# Reshaping a minibinder against a cytochrome c6-like protein

The target is a cytochrome c6-like protein from Cyanobacteriota.

Target sequence: MQKFLKLVLVTFLFLISTLTPPANAENTINGEQIFSVHCAGCHINGSNIIRRGKNLQKKTLKKYGMDSLEAIEAIVTNGKNNMSAYKDRLSEQEIQDVAAYVLEQAEKGWR

Starting binder: PPFTEEEFLEKFQTKYRNGKLTAETFKRILEEFYERNAGESEKKREKLRPLIDDLIEDYEEHPNLPGIDDFIKAMVSRLFEELEEAEQ

Backbone model:
């Protein structure tokens, strides 16, 4: 009786772990929510209302060396120029999530 | 007398917090900044006018921007950066 229950439980836990969504997919769904609340005011549709040439399009991100998760996370964490830092307002995971969302949208052309 | 950066930031934040930052109010505050901080300086007027026009137009298109507090901080920082550069 106990061996069967432990086997079923272990099998069930294993099956659950294989059904978890990919980290990138889950991160970008949460990242979209964070972007809409905190970022869209300046960056709606991948724009930059404050510095019009520094938009979030893939070509622009590549031009300025910002086409990586690490580079975007650093900017969101620490701020840059007129953009405020978010390290005290967003968790590290939330910063990762929104950075992943930005890269996903840049690949799609913000469509 | 010209706005200080802190004074001008607070002017926008007060209107936003009271739910009174309409497109008309936004434009009025920026035009007041232009008159008081550029004055008769042709160099300041030339640097500020296109930025202010773009900001007014963008806000009129999207008056209920999420993250408006960070937008206001970035905008005010940018405007005073342009003023300082025009004085160099």
């Amino acid at each position: 009786m106990q061996k069967f229950l432990k086997l079923v439980l272990v099998t069930f836990l294993f099956l659950i772990s294989t059904l978890t969504p990919p980290a990138n997919a889950e991160n970008t769904i949460n990242g979209e929510q964070i972007f809409s609340v905190h970022c869209a005011g300046c960056h709606i549709n991948g724009s930059n209302i404050i510095r019009r040439g520094k938009n979030l399009q893939k070509k622009t991100l590549k031009k300025y060396g910002m086409d990586s998760l690490e580079a975007i996370e650093a900017i969101v964490t620490n701020g840059k120029n007129n953009m405020s830092a978010y390290k005290d307002r967003l968790s590290e995971q939330e910063i990762q999530d929104v950075a992943a969302y930005v890269l996903e949208q840049a690949e799609k052309g913000w469509r | 007398p010209p706005f200080t950066e802190e004074e001008f930031l607070e002017k926008f934040q007060t209107k936003y917090r009271n739910g009174k930052l309409t497109a008309e109010t936004f434009k009025r505050i920026l035009e007041e900044f232009y008159e008081r901080n550029a004055g008769e300086s042709e160099k300041k007027r030339e640097k500020l006018r296109p930025l202010i026009d773009d900001l007014i137009e963008d806000y009129e298109e999207h008056p209920n921007l999420p993250g408006i507090d960070d937008f206001i901080k970035a905008m005010v920082s940018r405007l005073f950066e342009e003023l300082e550069e025009a004085e160099q």

Every structure and effect described here is a prediction, and none comes from measurement.

## The binder's loop and neighbouring helices

The first step applies G67S+D70E to the starting binder, and predicted affinity increases. In the binder's loop, G67 offers only a backbone hydrogen bond to target V37. Serine adds a small hydroxyl, bonds to the target backbone from S36 to C39 and rests against H38. On helix 4, the longer E70 keeps the salt bridge to target R89 and trades a hydrogen bond with target Y86 for one with S84. Either swap could be responsible, and both enter the parent, the best design so far, on which each step builds.

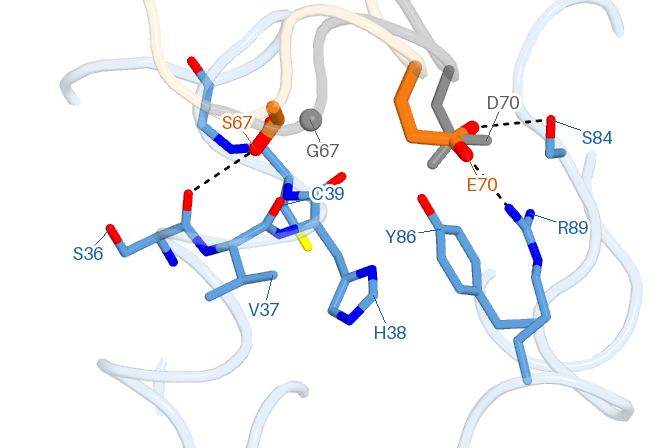
G67S+D70E beside target S36 to A40, S84, Y86 and R89, with old side chains gray, new ones orange and target residues blue. Each close-up shows one of several predicted models, with close polar atoms joined by dashes; a bond that most other predictions lack is treated as absent in the text.

With F12L+M75A, the design ranks worse than the parent. Position 12, on helix 1, has no lasting target contact with either side chain, and position 75, on helix 4, only grazes target I50. These contacts do not explain the decline, though the loop's contacts shift. Both swaps are dropped.

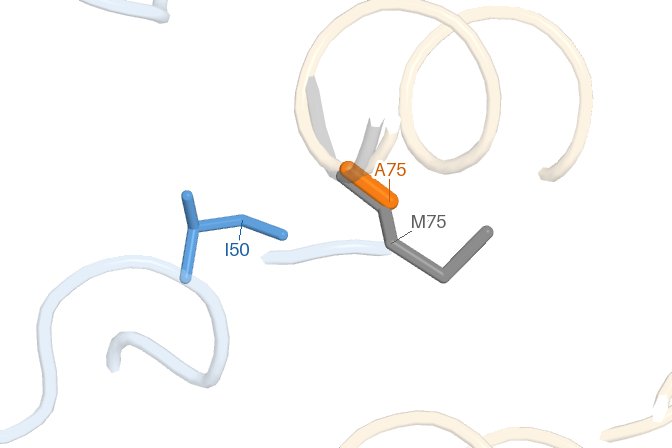
M75A beside target I50.

D58H+H62Y makes the modelled interaction much stronger. On helix 3, H58 stays against target I49 but gives up the aspartate's salt bridge to target R52. In the loop, Y62 takes over the contact with target I44, while elsewhere binder R78 gains a hydrogen bond to the backbone of target I50. The larger side chains may cover the hydrophobic isoleucines better. The pair joins the parent.

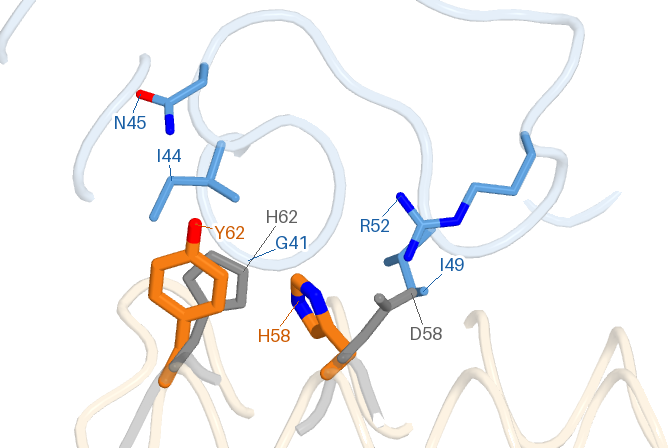
D58H+H62Y near target I44, I49 and R52.

## The surface around target G41

H58L+F71N is expected to reduce affinity sharply. In the parent, H58 touches target I49, and F71, on helix 4, lies across target G41, C42, I49 and I50. The variant cannot be placed reliably, so its contacts are unknown. A small polar asparagine probably suits this nonpolar patch poorly, although the leucine may share the blame.

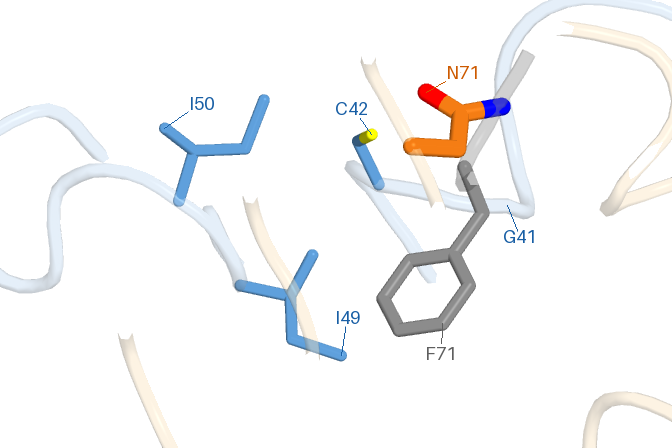
F71N with target G41, C42, I49 and I50.

Predicted affinity decreases steeply with P66N+F71W. The bulkier W71 loses target I50, suggesting that an aromatic ring must also have a suitable shape. In the loop, N66 meets target V37 instead of A40 and G41, and binder S67 loses some of its bonds to the target backbone. Removing the rigid proline may loosen the loop.

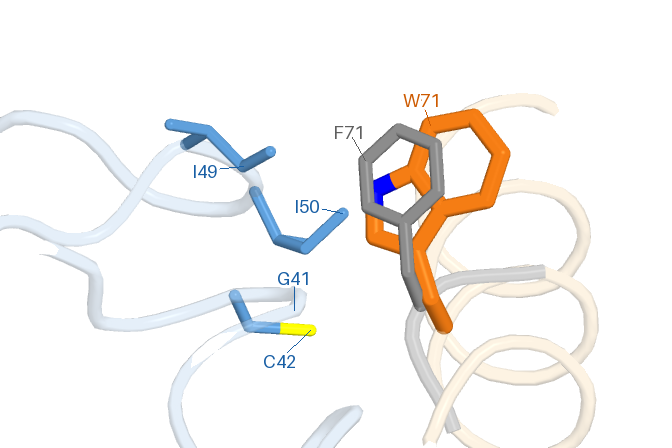
F71W with target G41, C42, I49 and I50.

The step H58I+L65Y+F71Q ranks far worse, and no dependable binding arrangement emerges. It changes the residue facing target I49, enlarges the loop leucine beside target G41 and replaces the phenyl ring with a polar amide. Lost hydrophobic contact is a plausible cause, but the swaps are not separated.

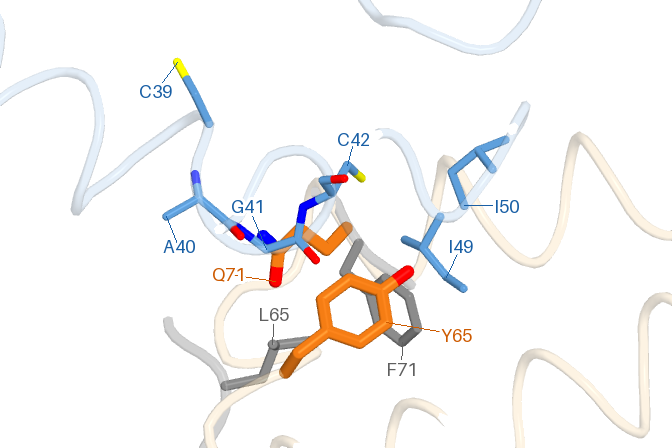
L65Y+F71Q, overlaid on the parent's pose, near target C39 to C42, I49 and I50.

With H58M+S67Q, the modelled interaction gets much weaker. M58 still touches target I49, and Q67 still touches target H38, but the serine's hydrogen bonds along the target backbone from S36 to G41 disappear. Glutamine is also polar, yet is probably too long to bond at such close range. The parent stays unchanged.

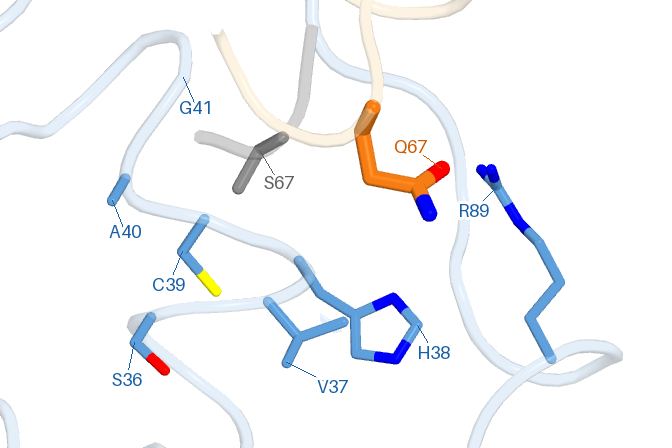
S67Q beside target S36 to G41 and R89.

## Target I49, I50 and R52

F12L+L55Y+I68M is expected to enhance affinity. On helix 3, L55 only brushes target I49, whereas Y55 lies against both I49 and I50. M68, on helix 4, comes just within reach of target G41, L12 makes no stable target contact, and binder P66 lets go of target A40 and G41. The tyrosine's wider coverage of the isoleucines is the likeliest explanation, though it is not tested alone. All three swaps pass into the parent.

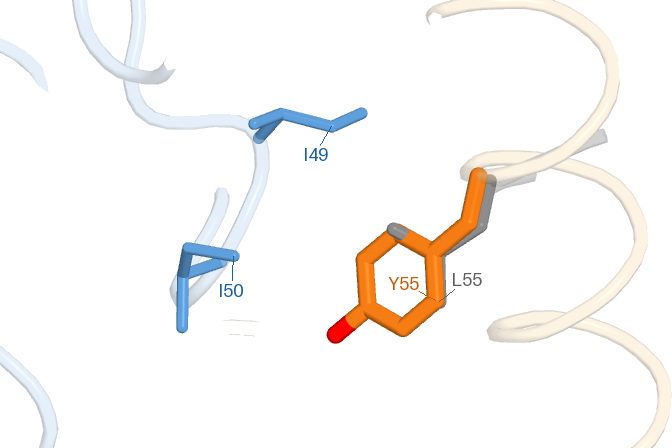
L55Y beside target I49 and I50.

From this parent, D54Y+P66D decreases predicted affinity. Y54, on helix 3, leans on target I49 and R52 but cannot form the aspartate's salt bridge to R52. D66 touches target V37, as the proline does. The added contact apparently fails to make up for the lost charge pair, the altered loop, or both.

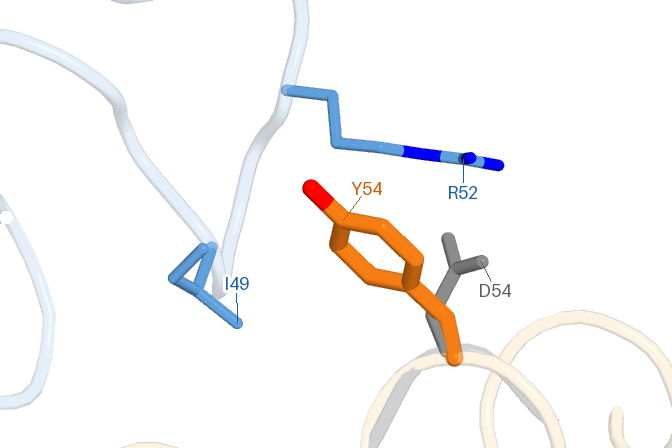
D54Y beside target I49 and R52.

D54T+S67G+E70S ranks worse. T54 and S70 are neutral and scarcely reach their target partners, so the salt bridges to R52 and R89 go, as does the hydrogen bond to Y86. G67 returns to its backbone bond with target V37, in place of the serine's bonds to target A40 and G41. Any of these polar losses could matter.

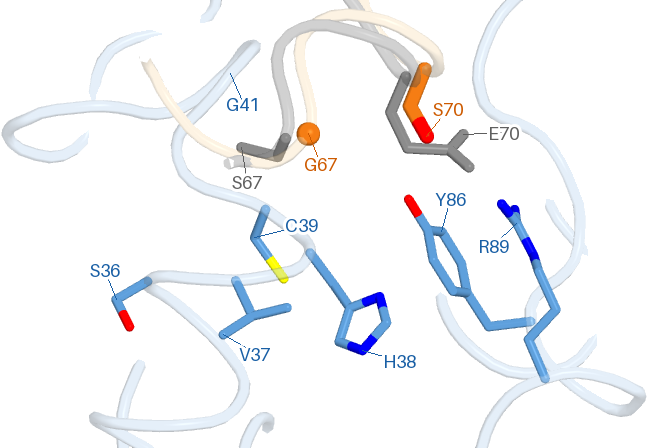
S67G+E70S near target S36 to C39, G41, Y86 and R89.

A large decrease in predicted affinity follows Y55L+F71I. L55 makes only glancing contact with target I49, and I71 keeps target G41 and C42 but reaches neither isoleucine. Both replacements are hydrophobic, so the patch seems to need the reach of the rings as well as nonpolar chemistry.

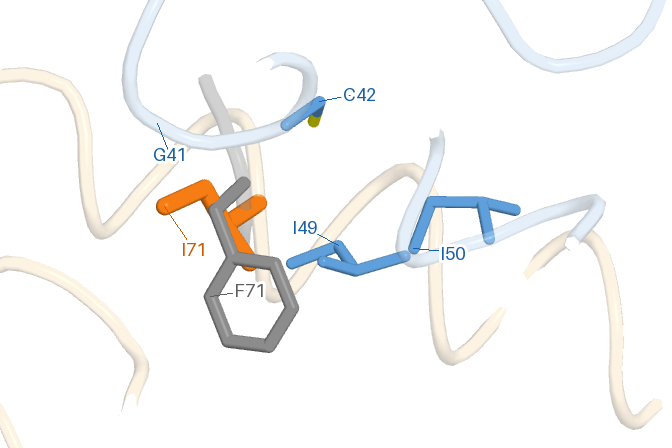
F71I with target G41, C42, I49 and I50.

Y55N+L65V+F71L leaves the modelled interaction far weaker. N55 hardly reaches target I49 and I50, and L71 retains target G41, C42 and I49 but loses I50. In the loop, V65 meets target G41 instead of A40 and I44. Thinner coverage of the isoleucines again offers an explanation, and the parent is retained.

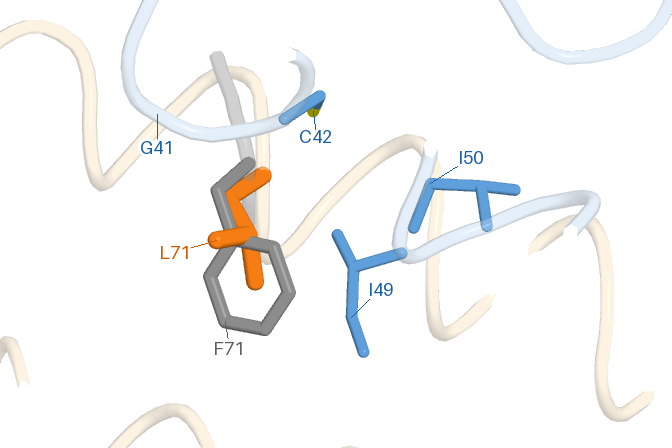
F71L with target G41, C42, I49 and I50.

## From the loop along helix 4

R17K+L65F is expected to reduce affinity. Position 17, on helix 1, has no persistent target contact before or after, and F65 touches target A40 and I44 just as the leucine does. The contacts leave this result unexplained.

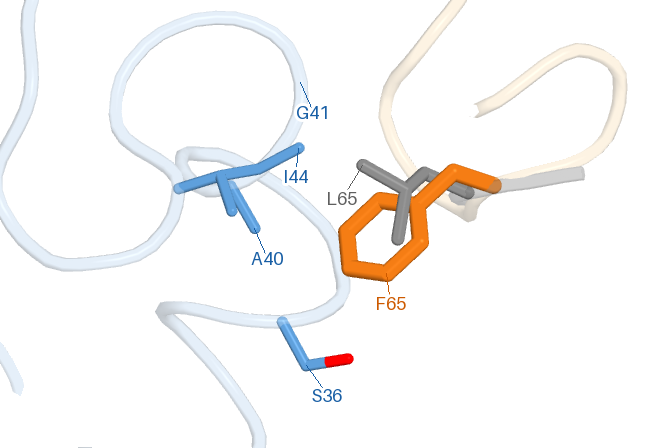
L65F near target S36, A40, G41 and I44.

With K73Y+E81K, both on helix 4, the design ranks far worse and has no reliable placement on the target. The tyrosine removes a positive charge near target R89, which should ease repulsion. However, the parent's E81 forms a salt bridge with target R51 and a hydrogen bond with target N82. Lysine there would set one positive charge against another, making the reversal the likelier culprit.

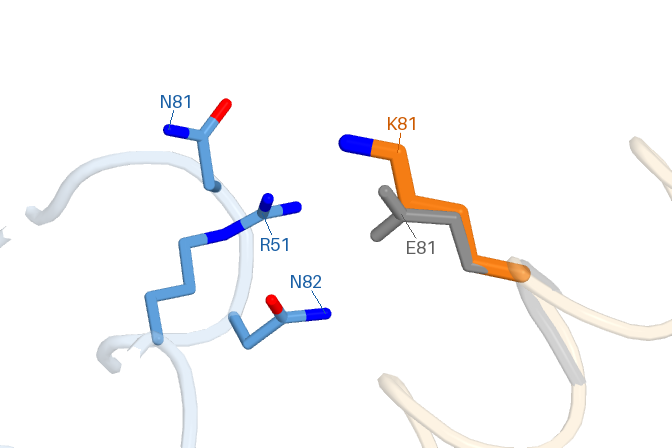
E81K, overlaid on the parent's pose, near target R51, N81 and N82.

L65M+F71Y greatly decreases predicted affinity, and the complex is too uncertain to read contacts from. M65 replaces the leucine against target A40 and I44, while Y71 adds a hydroxyl to the ring on the nonpolar patch. Burying that hydroxyl without a partner could be costly, though the methionine may contribute.

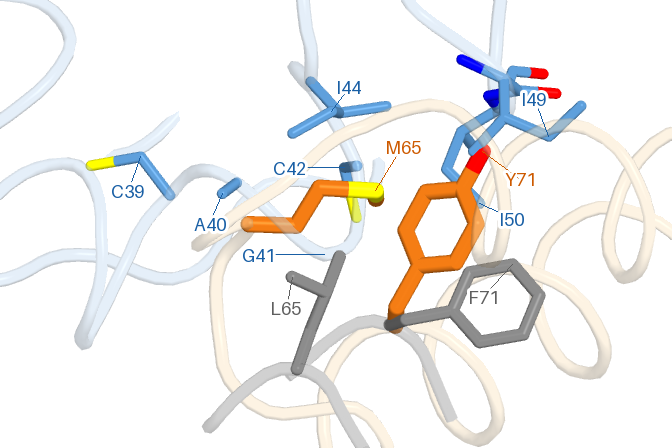
L65M+F71Y, overlaid on the parent's pose, near target C39 to C42, I44, I49 and I50.

The modelled interaction gets weaker with D54Q+K73Y. Q54 reduces the salt bridge with target R52 to a hydrogen bond. Y73 removes the like charge near target R89 and touches target S84. Since that change looks benign, the lost negative charge is the more plausible cause, in keeping with the other swaps at position 54.

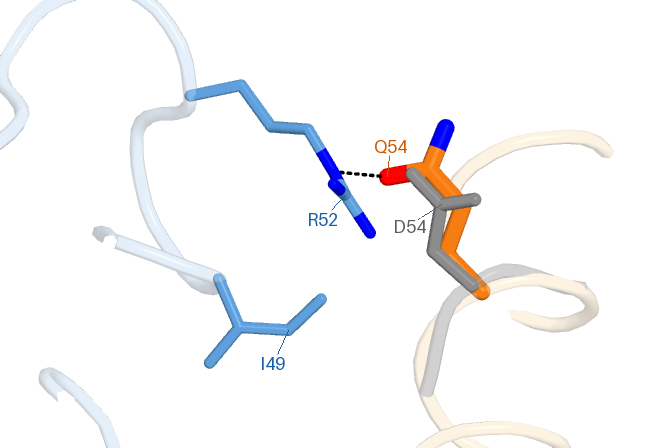
D54Q beside target I49 and R52.

S67H+A74F+R78T ranks much worse, yielding no trustworthy complex. In the parent, A74 and R78 on helix 4 sit against target I50 and N82, and R78 also bonds to the I50 backbone. Phenylalanine may crowd the alanine's space, threonine may fall short, and histidine may disrupt the loop serine's hydrogen bonds.

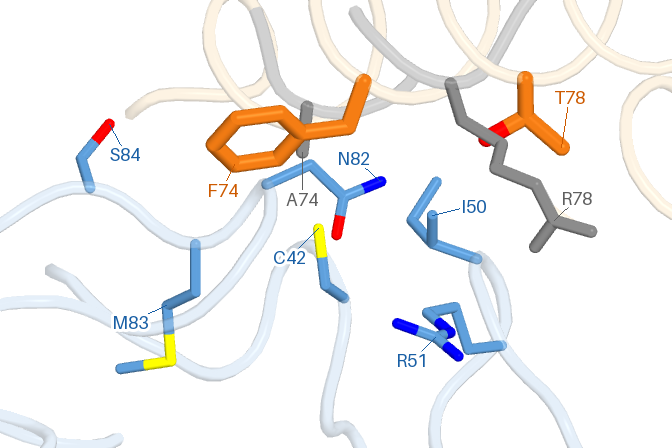
A74F+R78T near target C42, I50, R51 and N82 to S84.

Y62F+F71I is expected to reduce affinity substantially, so the parent stands. I71 again keeps target G41 and C42 while losing I49 and I50. F62 shifts from target I44 to I49, and binder Y55 loses its own contact with I49. The resemblance to the earlier F71I step points toward position 71, without isolating it.

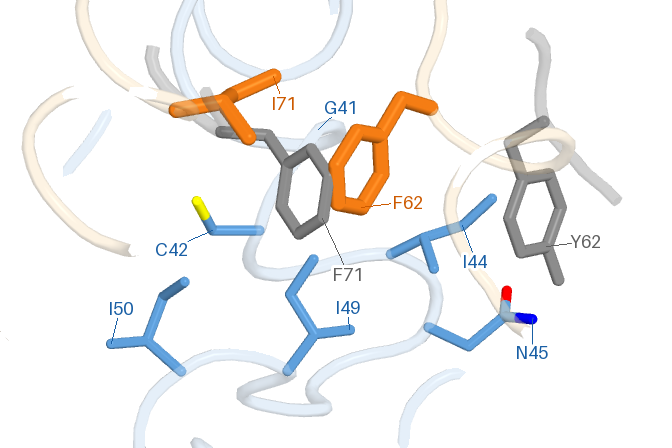
Y62F+F71I near target G41, C42, I44, I49 and I50.

## The whole interface

The best design carries F12L+L55Y+D58H+H62Y+G67S+I68M+D70E. It ranks far better than the start, and its interface is predicted with confidence.

Final binder: PPFTEEEFLEKLQTKYRNGKLTAETFKRILEEFYERNAGESEKKREKLRPLIDDYIEHYEEYPNLPSMDEFIKAMVSRLFEELEEAEQ

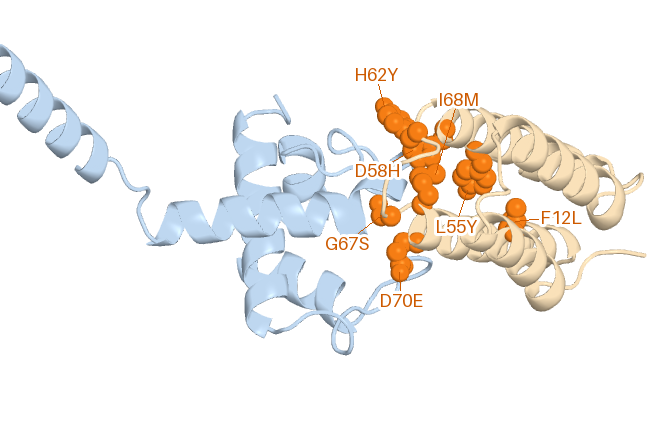
The final complex, with the target pale blue, the binder pale orange and side chains that differ from the start as orange spheres.

The predictions favor aromatic coverage of the target's nonpolar surface. Binder F71 spans target G41, C42, I49 and I50, supported by Y55 on target I49 and I50, H58 on target I49 and Y62 on target I44. Every design that replaces F71 ranks far worse, although each also carries other swaps.

In the binder's loop, they favor a small hydrogen-bonding serine at 67, facing the target backbone, with L65 and P66 retained. Acidic residues suit the target's arginines: binder D54 pairs with R52, E70 with R89 and E81 with R51. On helix 4, a small A74, a polar S77 and a long R78 meet the target around I50 and N82, though S77 is never varied.

The changes to avoid, on these predictions, are shrinking the aromatic residues at 55 and 71, adding bulk or polarity at 71, enlarging 67 or 74, and neutralizing or reversing the acidic charges.